Interviewer: The target is an OsmC family peroxiredoxin from the Bacteroidota/Chlorobiota group, with this sequence: MGRVAVTLKKQEADFHFRAFNKDGLFIDIDDATAYDDGKGNGVGPMQLLVMAIGGCSGVDVVSILKKGRQNIDEFNIEVSGWKPDGVSPSIFNQIDVTFHFKGDLEEARVRRAIDLSIGKYCSVARTLEKSAQIAYSFTINGDAFEGTELAAQ

The starting minibinder is: DPAVDAGVARFRRDAPGQPGSSPAVIERIAEALRDGSFDDQRAMIMRMDSDQLDVFLAVLARVEALR

Designer: The structures and binding effects discussed here, however plausible, are computed rather than measured.

Interviewer: Is binding to the target preserved in the R42I variant?

Designer: No, predicted binding falls sharply. The binder's Arg42, on helix 3, forms a salt bridge with the target's Asp60 and rests against its Tyr121. With isoleucine, no reliable bound arrangement emerges. A short, uncharged side chain cannot pair with Asp60, which probably explains the loss. The starting sequence remains the working design.

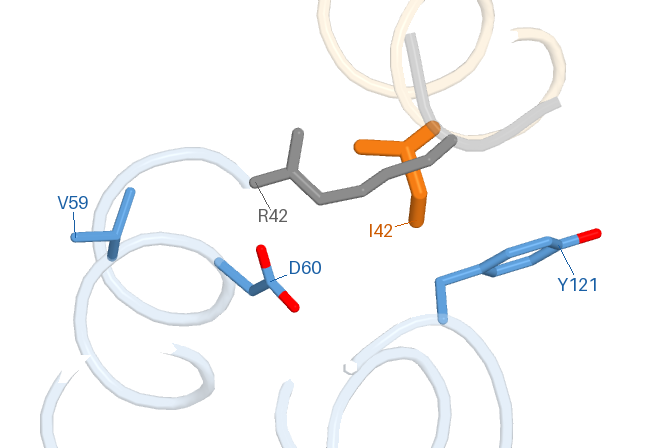
R42I, overlaid on the earlier design's pose near the target's Val59, Asp60 and Tyr121, with the old side chain gray, the new one orange and target residues blue. Only one of the repeated predictions is pictured each time, with dashes for its possible hydrogen bonds; some don't hold up in repeat predictions, and the text doesn't count them.

Interviewer: Might the Q41R+S50T variant be expected to bind more poorly?

Designer: Yes, poorer binding is expected. The binder's Gln41, on helix 3, hydrogen-bonds to the target's Tyr121, while Ser50, on helix 4, hydrogen-bonds to the target's Arg112. The variant's placement is too uncertain to show what replaces these bonds. Either substitution could be responsible, and neither is kept.

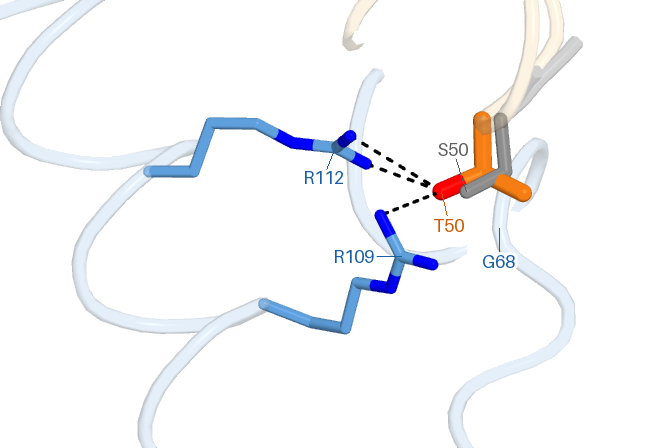
S50T with the target's Gly68, Arg109 and Arg112.

Interviewer: Does F38D weaken or strengthen binding?

Designer: It strengthens predicted binding. The binder's Phe38, on helix 3, lies against the target's Tyr121, Ser123 and Arg126. Aspartate still touches Tyr121 and forms a salt bridge with the target's Lys120, suggesting that this spot favors a negative charge over a ring.

Other contacts shift too. The binder's Ser50 leaves the target's Arg112 and, along with the binder's Met48, hydrogen-bonds to the target's Lys67. F38D enters the working design.

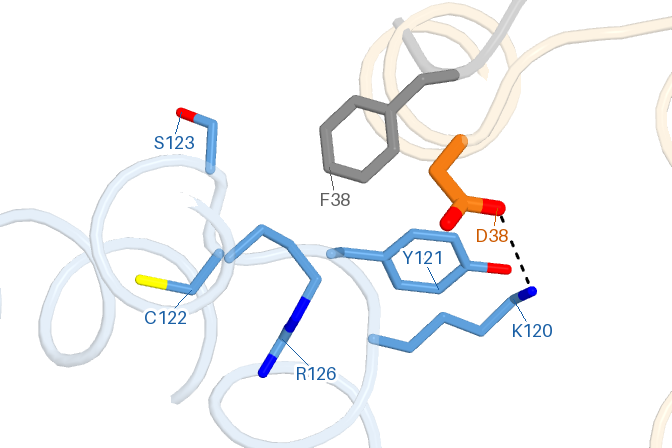
F38D with the target's Lys120, Tyr121, Cys122, Ser123 and Arg126.

Interviewer: Can the F56Y variant out-bind the working design?

Designer: No, it is predicted to fall short. The binder's Phe56, on helix 4, only grazes the target's Tyr121, and tyrosine adds a hydrogen bond to it. The contacts don't explain the decline, though the new bond may not repay the cost of taking the hydroxyl out of water. Phenylalanine stays.

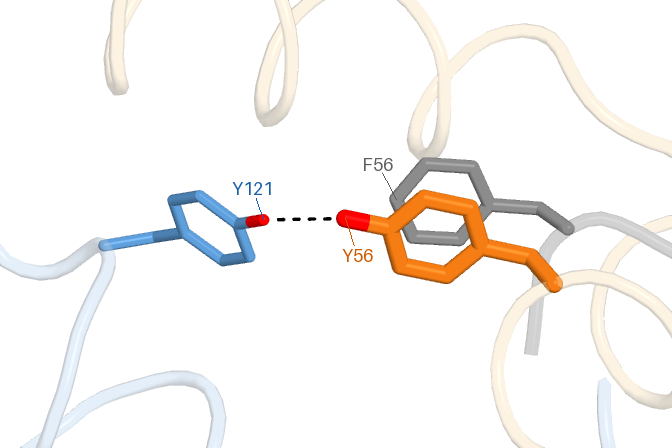
F56Y beside the target's Tyr121.

Interviewer: Would M46F make the binder better?

Designer: Probably, yes, going by the predictions. The binder's Met46, on helix 3, lies against the target's Asp60 and Ser63. Phenylalanine meets the target's Val59 and Ser63 instead, and both it and the binder's Ile45 gain backbone hydrogen bonds to the target's Lys67. A rigid, nonpolar ring plausibly sits well against valine and steadies this stretch of helix. M46F is carried forward.

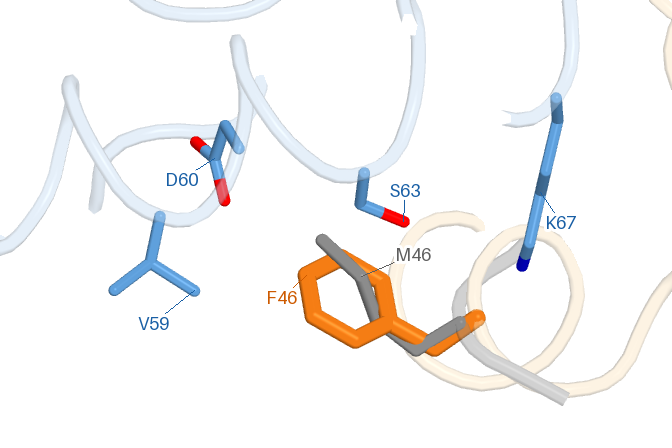
M46F with the target's Val59, Asp60, Ser63 and Lys67.

Interviewer: How does the D38N+R42K variant compare with the working design in affinity?

Designer: It falls far short in the predictions. At binder position 38, asparagine replaces the salt bridge to the target's Lys120 with hydrogen bonds. At 42, lysine keeps the salt bridge to the target's Asp60 and the contact with its Tyr121. The binder's Ile45 and Ser50 also each lose an interaction with the target's Lys67.

The missing negative charge may matter, or lysine may be a poor substitute for arginine's broad, flat tip. The pair cannot separate these explanations, and both substitutions are dropped.

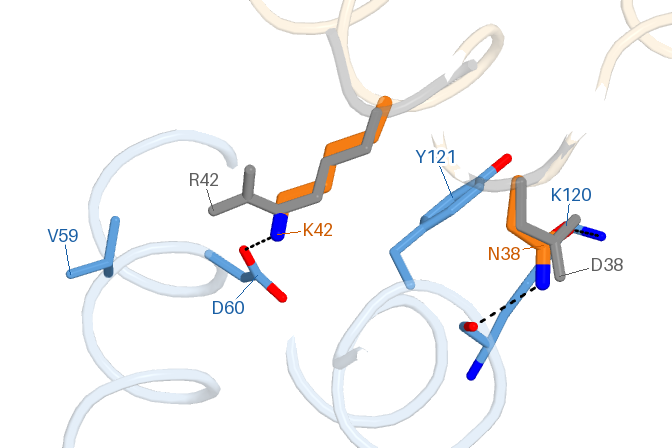
D38N+R42K with the target's Val59, Asp60, Lys120 and Tyr121.

Interviewer: Is binding preserved in the A61E variant?

Designer: Yes, it is predicted to be essentially preserved. The binder's Ala61, on helix 4, only brushes the target's Arg112, and glutamate does the same. Opposite charges are nearby, but no salt bridge forms between them. The working design keeps alanine.

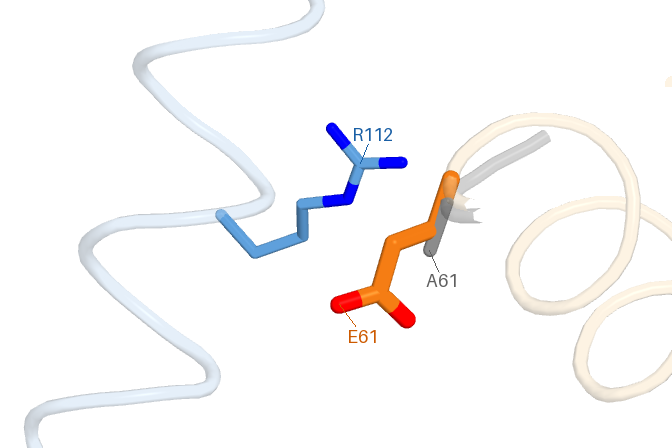
A61E beside the target's Arg112.

Interviewer: Might the R47K variant be expected to bind more poorly?

Designer: No, predicted binding is similar. Arginine and lysine at binder position 47, on helix 3, both have only marginal contact with the target's Lys67. Exchanging positive side chains at the fringe seems to matter little, and Arg47 stays.

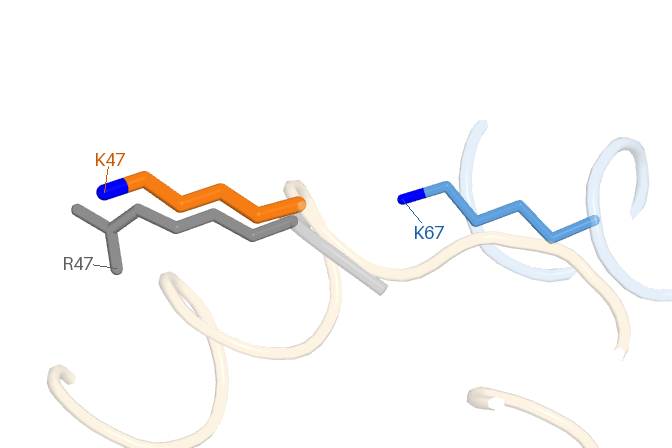
R47K beside the target's Lys67.

Interviewer: Does L53F+A61E weaken or strengthen binding?

Designer: The pair strengthens predicted binding. The binder's Leu53, on helix 4, rests on the target's Ile64 and Lys67, as does the phenylalanine replacing it. The binder's Glu61 remains at the fringe, while its Ile45 gains packing against the target's Lys67, and its Ser50 against the target's Arg69.

Since A61E alone makes no clear difference, L53F is the likely contributor. Its larger ring may cover the isoleucine and the lysine's hydrocarbon stem more fully. Both substitutions join the working design.

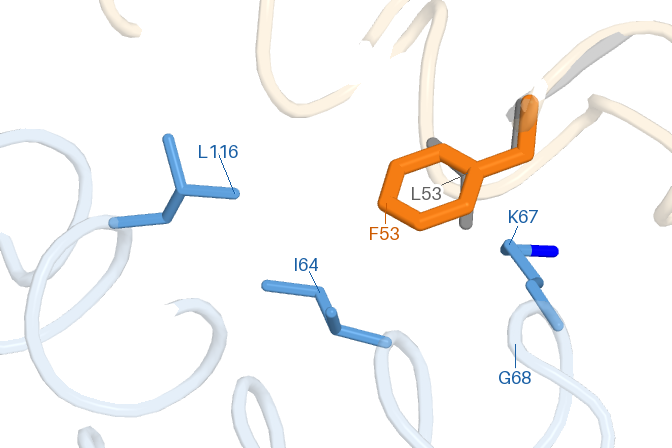
L53F with the target's Ile64, Lys67, Gly68 and Leu116.

Interviewer: Can the L60F variant out-bind the working design?

Designer: No, the prediction is a tie. The binder's Leu60, on helix 4, skims the target's Arg112 and Leu116, whereas phenylalanine settles against the target's Leu116 and Lys120. Meanwhile, the target's Arg112 switches salt-bridge partners from the binder's Glu64 to its Glu61. The added packing and exchanged charges bring no apparent net gain, so leucine stays.

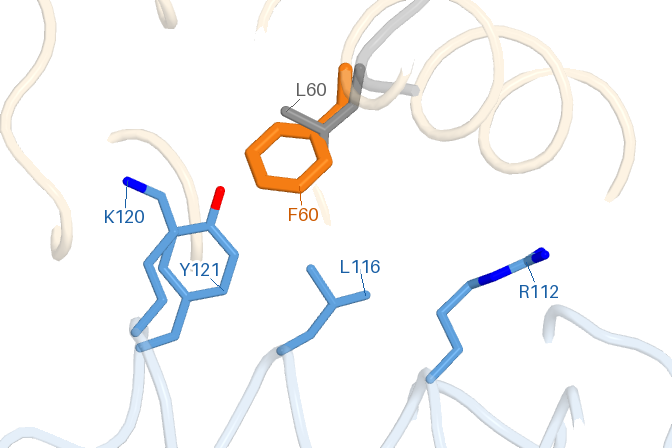
L60F with the target's Arg112, Leu116, Lys120 and Tyr121.

Interviewer: Would R47K+E61V make the binder better?

Designer: Probably not; predicted binding looks worse. Before and after, binder position 47 hardly reaches the target's Lys67, and position 61 hardly reaches its Arg112, so the contacts offer no explanation. R47K is neutral in an earlier design, which casts suspicion on valine. Its branching near the backbone suits a helix less well than alanine or glutamate does. Neither substitution is kept.

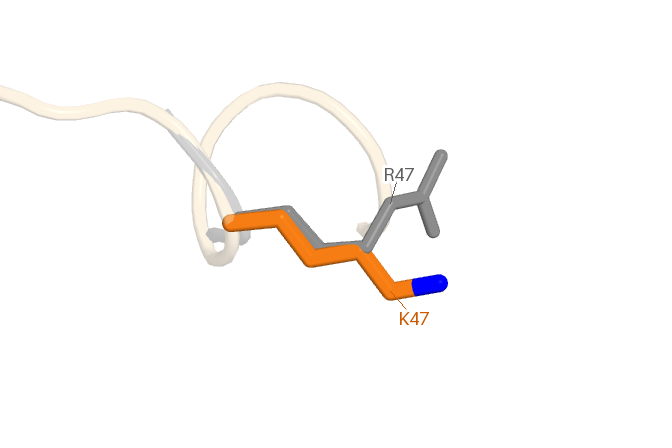
R47K, with no target residue close enough to be drawn.

Interviewer: How does the D38W variant compare with the working design in affinity?

Designer: It is predicted to bind less well. Tryptophan at binder position 38 touches the target's Lys120, Tyr121 and Arg126, but gives up aspartate's salt bridge to Lys120. A new hydrogen bond from the binder's Gln41 to that lysine apparently fails to compensate. As with the original phenylalanine, aromatic bulk seems less useful here than negative charge. Asp38 stays.

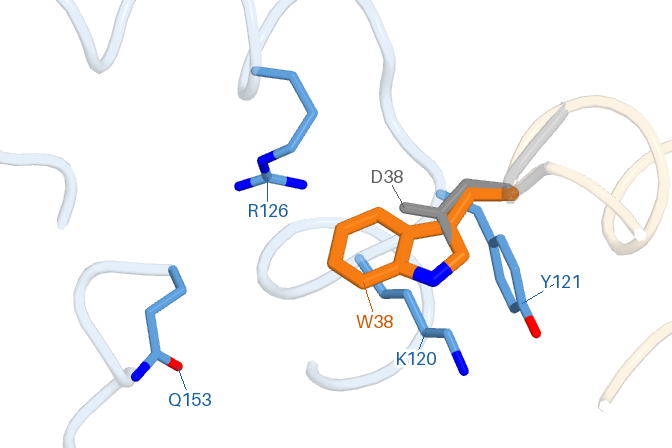
D38W with the target's Lys120, Tyr121, Arg126 and Gln153.

Interviewer: Is binding preserved in the R42M+F53L variant?

Designer: No, it is predicted to be greatly reduced, and the binder has no dependable placement. Methionine at binder position 42 cannot make arginine's salt bridge to the target's Asp60, while leucine at 53 removes the ring lying on the target's Ile64 and Lys67. Earlier variants suggest that both could hurt, though their shares are unknown. The working design is unchanged.

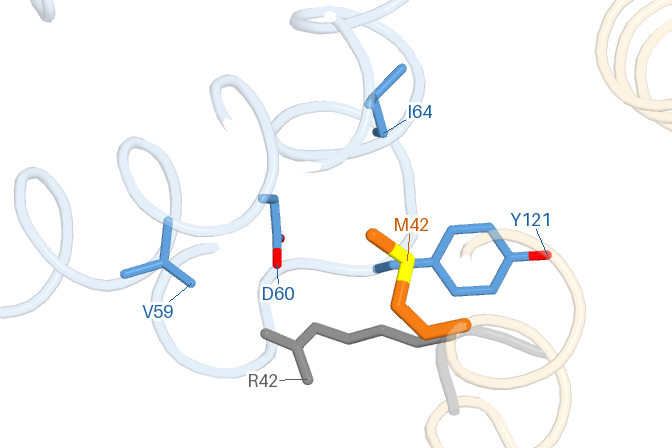
R42M with the target's Val59, Asp60, Ile64 and Tyr121.

Interviewer: Might the R47D variant be expected to bind more poorly?

Designer: No, binding should be similar. The binder's Arg47 has only a glancing contact with the target's Lys67, and aspartate makes no lasting contact at all. Tolerance of a charge reversal suggests that this side chain contributes little to the interface. Arginine remains.

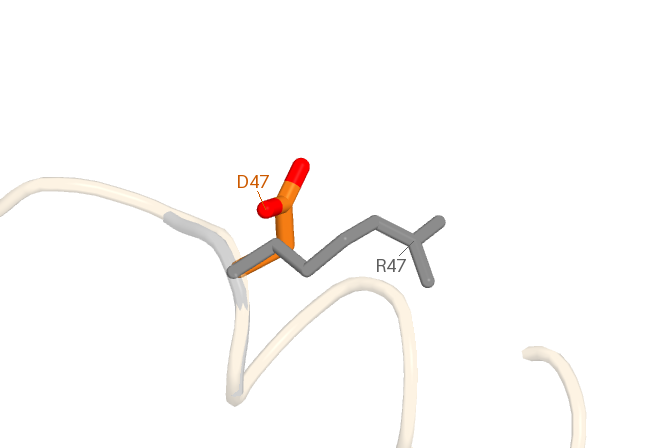
R47D, with no target residue near enough to be shown.

Interviewer: Does G7A+I45W weaken or strengthen binding?

Designer: Together they strengthen predicted binding. The binder's Ile45, on helix 3, touches the target's Lys67 and Tyr121. Tryptophan keeps both contacts and extends to the target's Asp60 and Ile64, although the backbone hydrogen bond to Lys67 is lost. Binder position 7, on helix 1, has no steady target contact with either residue.

The broad ring may fill the interface better, and alanine may stabilize its helix. Neither is tested alone, so the credit stays with the pair, and both enter the working design.

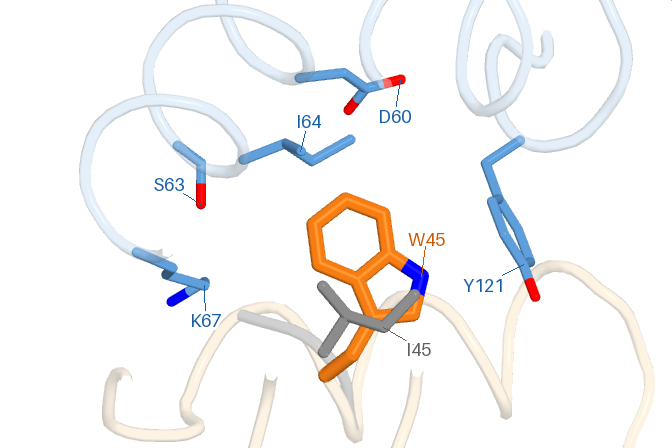
I45W with the target's Asp60, Ser63, Ile64, Lys67 and Tyr121.

Interviewer: Can the W45V+M48Q variant out-bind the working design?

Designer: No, it falls far short, with no convincing predicted complex. Valine is probably too small to span the target's Asp60, Ile64, Lys67 and Tyr121 as the binder's Trp45 does. The binder's Met48, in the loop between helices 3 and 4, hydrogen-bonds through its backbone to the target's Lys67. Glutamine could do that too, but might alter the loop. Neither can be cleared of blame, and both are dropped.

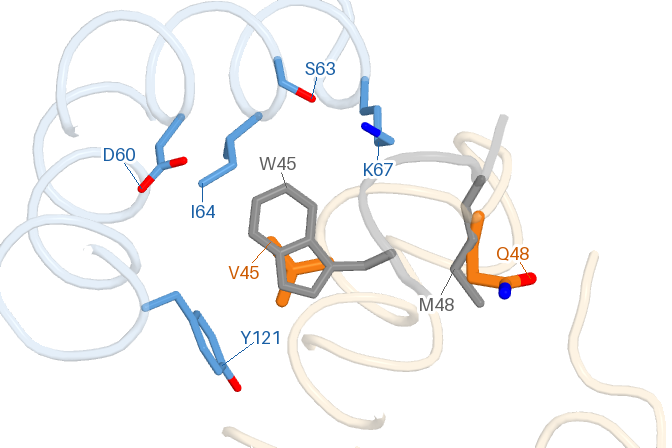
W45V+M48Q with the target's Asp60, Ser63, Ile64, Lys67 and Tyr121.

Interviewer: Would D54E make the binder better?

Designer: Probably not; predicted binding looks unchanged. The binder's Asp54, on helix 4, forms a salt bridge with the target's Arg69. The longer glutamate pairs with the target's Arg109 instead, and the binder's Trp45 gains a backbone hydrogen bond to the target's Lys67. Trading one arginine for another seems an even exchange, so aspartate stays.

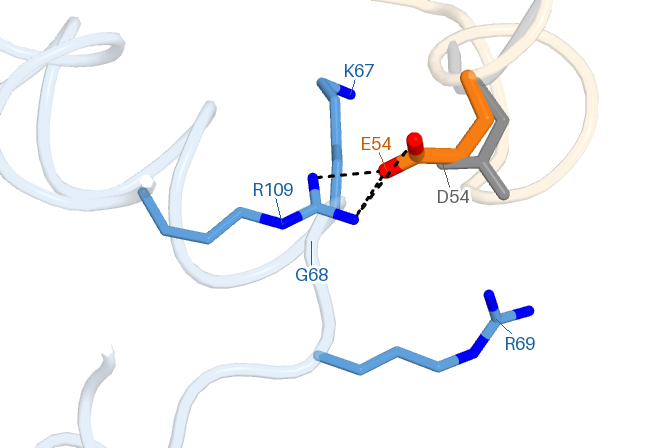
D54E with the target's Lys67, Gly68, Arg69 and Arg109.

Interviewer: Which design comes out best overall?

Designer: The one carrying G7A+F38D+I45W+M46F+L53F+A61E. It is predicted to bind far better than the starting design, with a confidently modelled interface. Its sequence is: DPAVDAAVARFRRDAPGQPGSSPAVIERIAEALRDGSDDDQRAMWFRMDSDQFDVFLAVLERVEALR

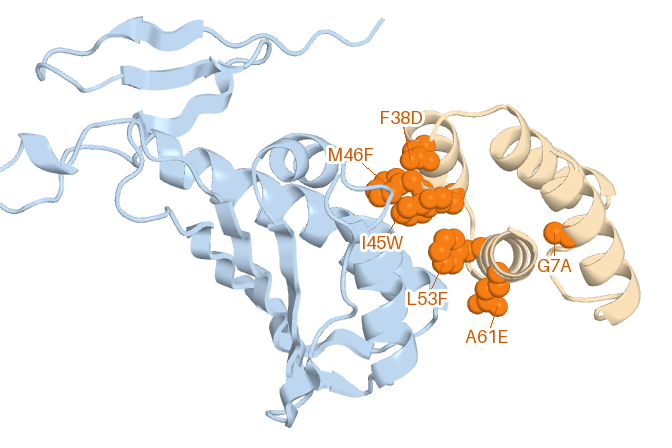
The whole final complex, with the target pale blue, the binder pale orange and side chains that differ from the start as orange spheres.

Interviewer: What does this target want from a binder?

Designer: The predictions favor an aromatic center flanked by complementary charges, carried on binder helices 3 and 4. They favor aspartate at binder position 38 for the target's Lys120, and arginine at 42 for its Asp60. Between these, the binder's Gln41 hydrogen-bonds to the target's Tyr121.

In the center, they favor phenylalanine at 46 against the target's Val59 and Ser63, and at 53 against its Ile64 and Lys67. Tryptophan at 45 reaches from the target's Ile64 to its Tyr121, though its benefit is seen only alongside alanine at binder position 7. The backbones of binder residues 46 and 48 hold the target's Lys67. Farther along, the binder's Asp51 and Asp54 pair with the target's Arg69, and its Glu64 with the target's Arg112.

Binder position 47 tolerates either charge, 54 either acid, and 60 leucine or phenylalanine. The predictions argue against aromatic rings at 38, uncharged replacements at 42 and tyrosine at 56, and, on paired evidence only, against valine at 45 or 61.